The target was a regulator of ribonuclease activity B domain-containing protein from Demequina.

Target sequence: MGLFSSLTGGRRKRVEPYGLWSDDAEQLERFVERGGAAEVPRDSEFSVSFSKEEAAREAGKALAEQRMRGELVAPSHGVDEWSILIYGRDQPLVPDFLRETVDMVERVAAEHGGEYEGWVAMYTAQEKAEWGVEPLFED

Starting nanobody, numbered sequentially along the chain: QVQLVESGGGLVQPGRSLRLSCAASGYPLRNQNMAWYRQAPGKQRELVASIETSGSTKYADSVKGRFTISRDNGKNTVYLQMNSLKPEDTAVYYCNVVDNDYWGQGTQVTVSS

Computed backbone of the complex, before any changes:
Amino acid sequence: MGLFSSLTGGRRKRVEPYGLWSDDAEQLERFVERGGAAEVPRDSEFSVSFSKEEAAREAGKALAEQRMRGELVAPSHGVDEWSILIYGRDQPLVPDFLRETVDMVERVAAEHGGEYEGWVAMYTAQEKAEWGVEPLFED
Amino acid sequence: QVQLVESGGGLVQPGRSLRLSCAASGYPLRNQNMAWYRQAPGKQRELVASIETSGSTKYADSVKGRFTISRDNGKNTVYLQMNSLKPEDTAVYYCNVVDNDYWGQGTQVTVSS
């Protein structure tokens, strides 16, 4: 079991008025505090993990049935867990989107013995250009 | 909440080594390409090294052969081994989750004779 699975699966509380987990609400607040434009659509990534490949594959099928775009990731580099990365494509980082997405992915993960591990938000293409932060390496 | 905390900086003489660490919490780093940047006073932040989820690494020309980026996904940590340090390496070093706005607070490296 990975460290993040334990941490993200630990005690969290829903906060009002949005019904977000407190950790998710804090993460959104800090994103906005740093100047992030939450209203501007962007890509985001949500992570769930499983101890067994079969459980991850079954959860992936269940997520696909909910029209969630995901990628199955095998264990590597010191991690024994299977992961599914679920992508929010071109969506504003608003509380309703976050709550609905987290609720869905966490529910499906739990139904298959997995754990929700959190989310990250990507820069928009415009933000990358404006901030001068270029990826070192293009594939 | 996603947090990155850099450590391992300090004052060292030219030719010496330092190892920087970037400990992450709130999201697994195994899913992310990671990078080290540095910023000297009055200069723009420049890219130093990156490491992909695959483990593939790339380096700025100024540090090739001297610096090594690595990751330990089990510890949710990225490292920068800095050998043969030069005064021009003096800067605040930041780790970053590539393509997103998660940065550490930085750790100061000063190379001075």
């Amino acid at each position: 079991m990975g460290l993040f699975s334990s941490l993200t699966g630990g005690r969290r509380k829903r906060v009002e008025p949005y019904g977000l987990w407190s950790d998710d609400a804090e993460q959104l607040e800090r994103f906005v505090e740093r100047g992030g434009a939450a209203e501007v659509p962007r890509d985001s990534e949500f992570s769930v993990s499983f101890s067994k490949e079969e459980a991850a594959r079954e959860a992936g099928k269940a997520l696909a049935e909910q029209r969630m775009r995901g990628e199955l990731v095998a264990p590597s580099h010191g991690v024994d867990e299977w992961s599914i990365l679920i992508y929010g494509r071109d969506q504003p980082l608003v509380p309703d989107f976050l709550r609905e997405t987290v609720d869905m992915v966490e529910r499906v993960a739990a139904e298959h013995g997995g754990e929700y591990e959190g989310w990250v938000a990507m820069y928009t293409a415009q933000e990358k250009a404006e901030w001068g932060v270029e990826p070192l390496f293009e594939d | 909440q996603v947090q990155l905390v850099e450590s391992g900086g300090g004052l060292v003489q030219p030719g010496r080594s330092l190892r920087l660490s970037c400990a992450a919490s709130g999201y697994p780093l195994r899913n992310q390409n990671m990078a080290w940047y540095r910023q000297a006073p009055g200069k723009q932040r420049e890219l130093v090294a990156s490491i992909e989820t695959s483990g593939s690494t790339k380096y700025a020309d100024s540090v090739k052969g001297r610096f090594t980026i690595s990751r330990d996904n089990g510890k949710n940590t990225v490292y920068l081994q800095m050998n043969s340090l030069k005064p021009e390496d003096t800067a605040v070093y930041y780790c970053n989750v590539v393509d997103n706005d998660y940065w550490g607070q930085g750790t100061q490296v000063t190379v001075s004779s």

All structures and effects described here were computed, with each design judged at its predicted interface, and none was measured.

The first design, D99N in the nanobody's CDR3, was predicted to be neutral and was not kept. The salt bridge to target K128 gave way to simple packing, while the backbone hydrogen bond to target Y123 survived. The charge therefore seemed dispensable.

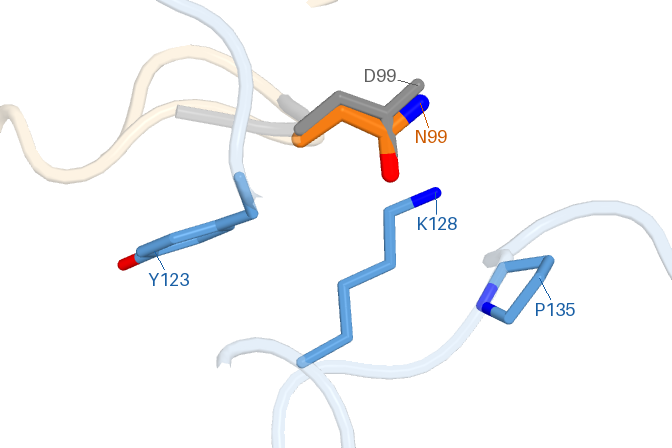
D99N, with the old side chain in gray, the new one in orange and target residues Y123, K128 and P135 in blue. Here and below, any dashes link polar atoms that lie close in one sampled model; a bond that most other predictions lack is treated as absent in the text.

Y102Q, also in CDR3, was predicted to destabilize the complex. The tyrosine had hydrogen-bonded to target Q27 and lain against R34 and V120, whereas glutamine only grazed all three. Neighboring binder D101 also lost its hydrogen bond to target Y123, so the ring may have helped seat the loop.

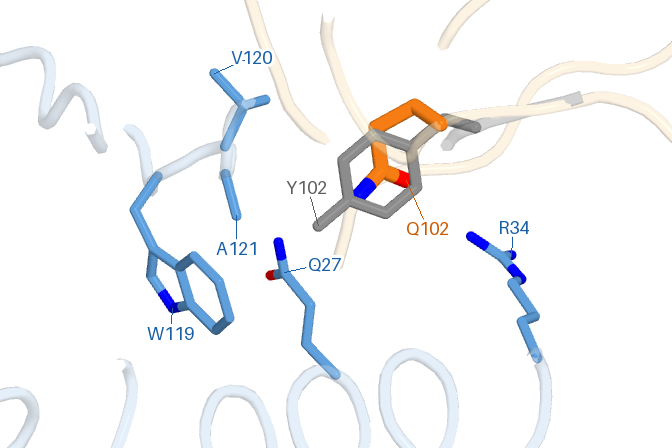
Y102Q beside target Q27, R34 and V120.

In CDR1, Y27I was predicted to be severely damaging. The tyrosine had hydrogen-bonded to target E45 and rested on a strand surface formed by E45, S47, G118, W119 and V120. Isoleucine has neither the ring nor the hydroxyl, and no reliable binding pose emerged.

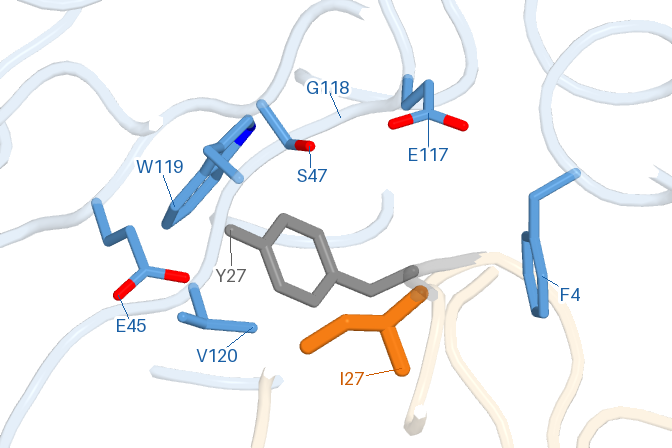
Y27I laid onto the earlier design's pose, with target E45, S47, G118, W119 and V120.

The adjacent CDR1 mutation P28M was expected to give a much weaker binder. Proline had sat against target S47 and E117, but the methionine variant could not be placed with confidence. Proline's rigidity may have held the loop in shape, though without a pose that remained a guess.

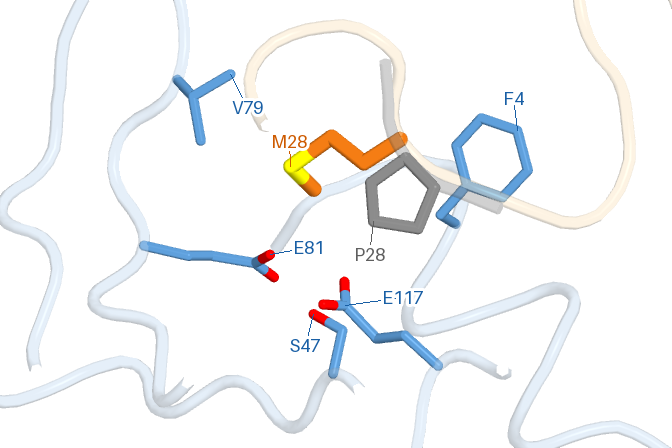
P28M laid onto the earlier design's pose, near target S47 and E117.

Y27F was predicted to destabilize the complex greatly. Phenylalanine removed only the hydroxyl, yet the binding pose became uncertain. A ring alone was evidently insufficient, which pointed to the hydrogen bond with target E45.

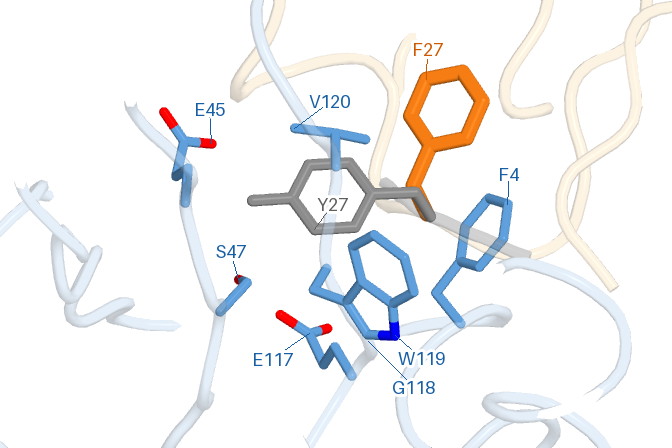
Y27F laid onto the earlier design's pose, with target E45, S47 and V120.

With G55V in CDR2, a weaker binder was expected. Glycine had just brushed target H77, and valine found no lasting partner. The nanobody shifted, its V2 gaining contacts with target E117 and G118 while its Y27 lost packing on E45 and S47. A branched residue may have strained the CDR2 turn, but the local contacts did not explain the result.

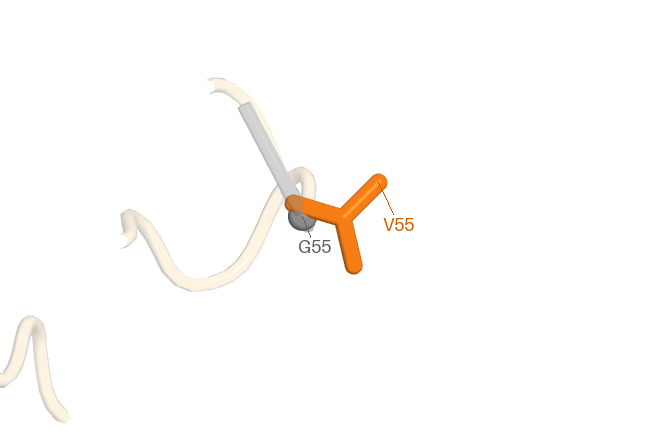
G55V, with the old binder laid onto the new pose and no target residue close enough to draw.

Another CDR2 mutation, S50G, was predicted to be tolerated, without displacing the starting sequence as the best design so far. Serine had packed against target F137, while glycine hardly reached L136 or F137. Binder V98 picked up a contact with target L136, perhaps offsetting the loss.

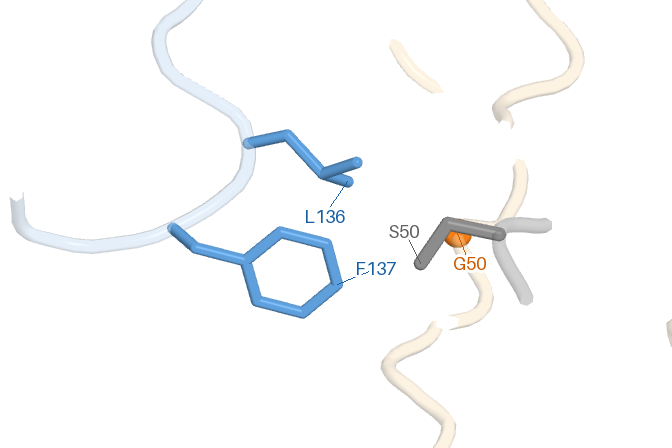
S50G next to target L136 and F137.

Q32R in CDR1 was predicted to stabilize the complex and became the best design so far. Glutamine's hydrogen bond to target E45 became a salt bridge, and the longer side chain lay against M122. Binder N100 gave up its own packing on M122, and binder N73 lost touch with target H77. Pairing a positive charge with the glutamate probably outweighed those losses.

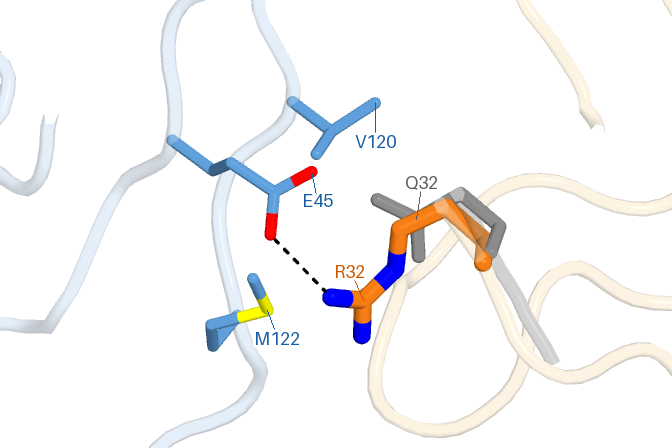
Q32R with target E45, V120 and M122.

Added to Q32R, the CDR2 mutation S50F was predicted to be damaging. Serine had only skimmed target L136 in this background, and the much larger ring did no more than skim F137. The pose moved, bringing binder framework residues against target H77 and V79 but costing the packing of binder Y27 on target V120 and the hydrogen bond from binder D101 to target Y123. The extra bulk seemed to have displaced the nanobody.

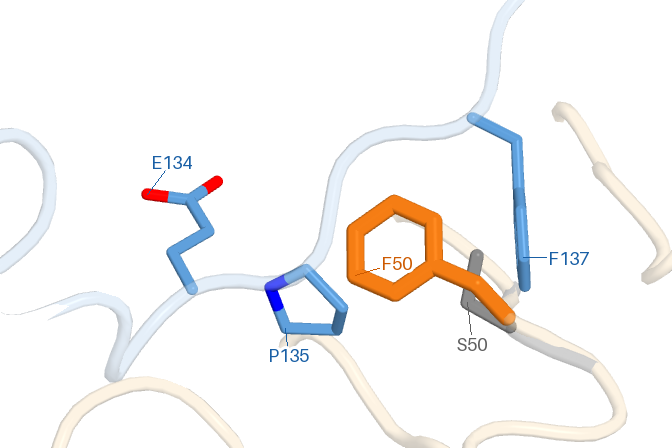
S50F, with the old binder laid onto the new pose, near target E134, P135 and F137.

N100R in CDR3 was predicted to be advantageous, and it joined Q32R in the best design so far. Asparagine had packed on target V120 and made hydrogen bonds to A121 and Y123. Arginine traded those bonds for a salt bridge to E45, while lying along V120 and M122. Its charged tip and long aliphatic stem probably suited an acid bordered by hydrophobic residues. Elsewhere, binder V2 and E52 gained packing on target E117 and F137, respectively.

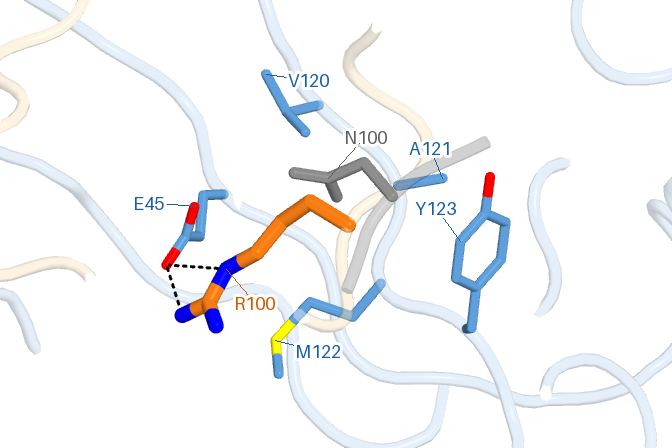
N100R with target E45, V120, A121, M122 and Y123.

On this double mutant, D99Y in CDR3 was predicted to make little difference and was set aside. Tyrosine replaced the salt bridge to target K128 with packing on K128 and P135 and a hydrogen bond to the F137 backbone. As with asparagine, the main-chain bond to target Y123 persisted, suggesting that it mattered more than the side chain.

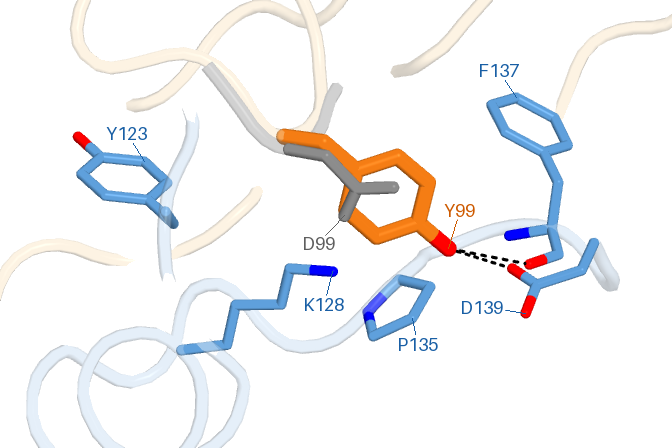
D99Y among target Y123, K128, P135 and F137.

Back in CDR1, Y27N was expected to yield a weaker binder. In the best design so far, the tyrosine hydrogen-bonded to target E45 and packed on E45, L85 and V120. Asparagine, though polar, was apparently too short and made only glancing contact with them. Binder P28 and R30 also came away from target S83 and V73.

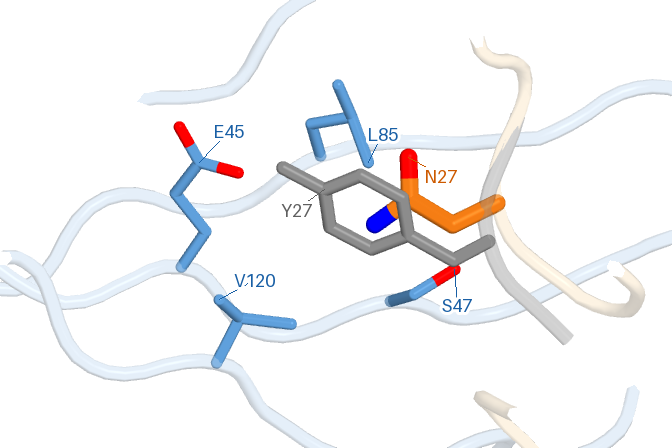
Y27N facing target E45, L85 and V120.

For Y27V, the prediction was a strongly destabilized complex. Valine lost the hydrogen bond to target E45 and scarcely reached S47 and L85, and binder R32 lost a salt bridge it had been making with target E71. Small and nonpolar, valine seemed able to do neither of the tyrosine's jobs.

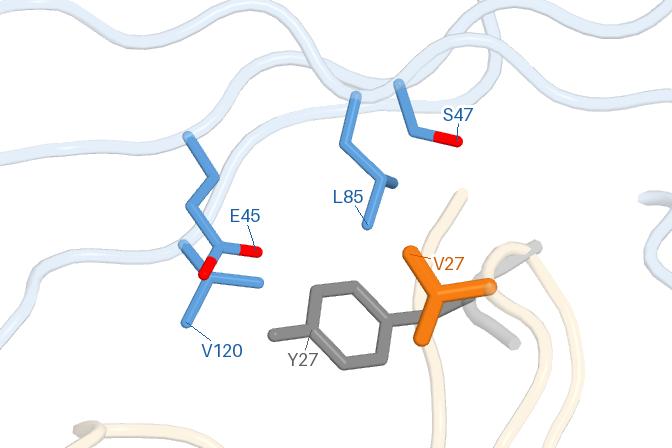
Y27V with target E45, S47, L85 and V120.

Y27H was predicted to be damaging, though less so than valine. Histidine kept a hydrogen bond to target E45 and contact with L85, but no longer packed on E45 or V120. The salt bridge from binder R32 to target E71 disappeared here too. The site appeared to need tyrosine's reach and broad ring as well as a hydrogen bond donor.

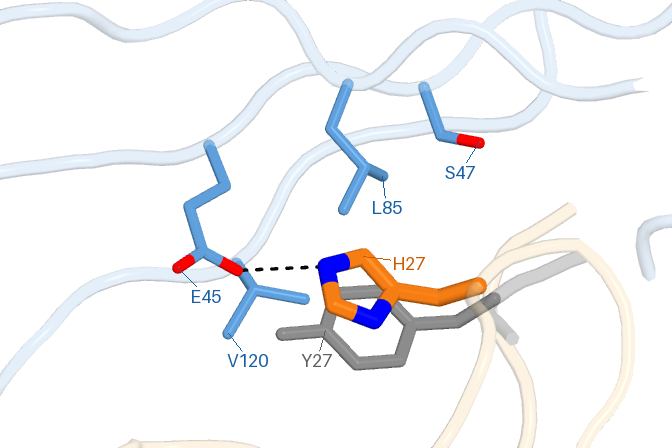
Y27H with target E45, L85 and V120.

The CDR1 mutation R30F was predicted to be tolerated but was not carried forward. At the start this arginine had formed salt bridges with target E81 and E117, but by now it only leaned on V73, so there was probably little to lose. Phenylalanine made no consistent contact. On target F137, binder L47 gained packing as binder S50 and E52 lost theirs.

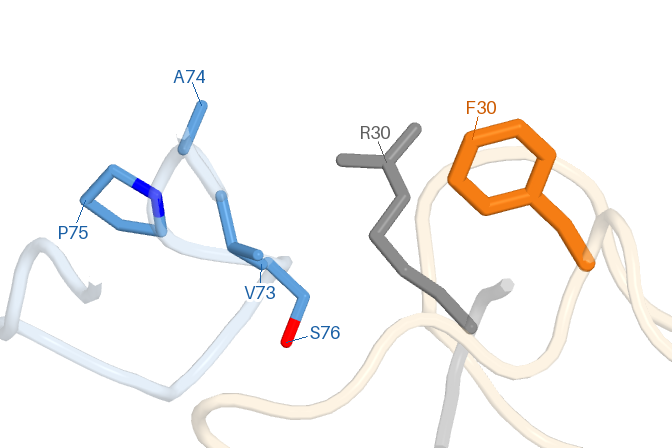
R30F near target V73, A74, P75 and S76.

K58S in CDR2 was expected to leave binding essentially unchanged, and the best design so far stood. Lysine had been only loosely in touch with target L136, F137 and E138, and serine had no regular partner, as fits a position at the edge of the interface.

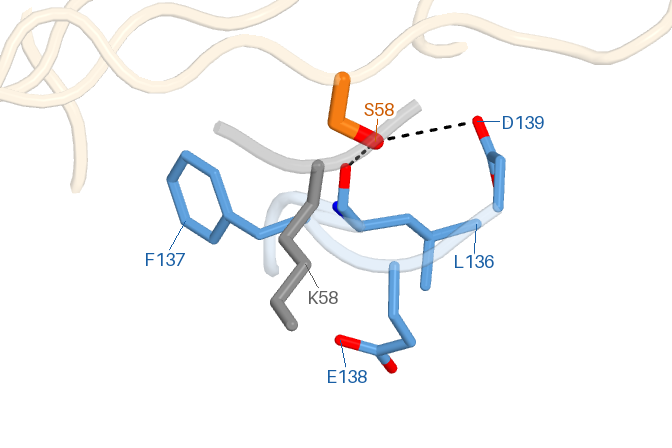
K58S near target L136, F137 and E138.

R100H in CDR3 was predicted to destabilize the complex. Histidine packed on target V120, A121 and M122 but made no salt bridge to E45. The pose shifted, and binder R32 lost its pairing with target E71. Since asparagine and histidine both touched this patch, arginine's advantage most likely came from its charge and reach.

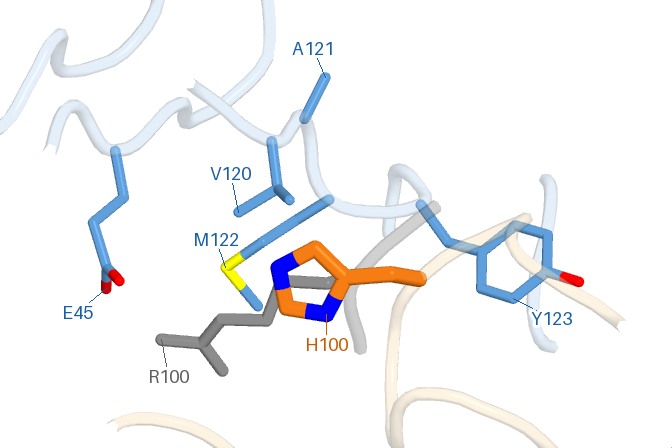
R100H with target E45, V120, A121 and M122.

The best design overall carried Q32R and N100R and was expected to be a much stronger binder than the starting nanobody, with a confidently predicted interface.

Its sequence: QVQLVESGGGLVQPGRSLRLSCAASGYPLRNRNMAWYRQAPGKQRELVASIETSGSTKYADSVKGRFTISRDNGKNTVYLQMNSLKPEDTAVYYCNVVDRDYWGQGTQVTVSS

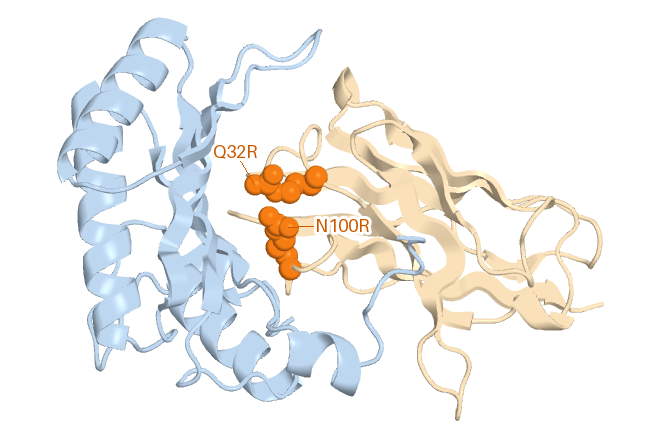
The whole final complex, with the target in pale blue, the nanobody in pale orange and the Q32R and N100R side chains as orange spheres.

The predictions favored a binder organized around target E45 and the hydrophobic strand surface beside it, formed by L85, V120 and M122. Binder position 27 needed tyrosine, which both hydrogen-bonded to E45 and covered that surface. Arginine was favored at binder positions 32 and 100, where both paired with E45, the first also reaching target E71 and the second lying across V120 and M122. Proline at 28 and tyrosine at 102 were each preferred to the one alternative tried. Binder D101 held target R34, A121 and Y123 in the final model, although it was never mutated.

Binder position 99 accepted varied side chains while its backbone stayed bonded to target Y123, and positions 30 and 58 each tolerated a substitution. The predictions argued against shortening Y27 or removing its hydroxyl, giving up the long, positive side chain at 100, and adding bulk at CDR2 positions 50 or 55.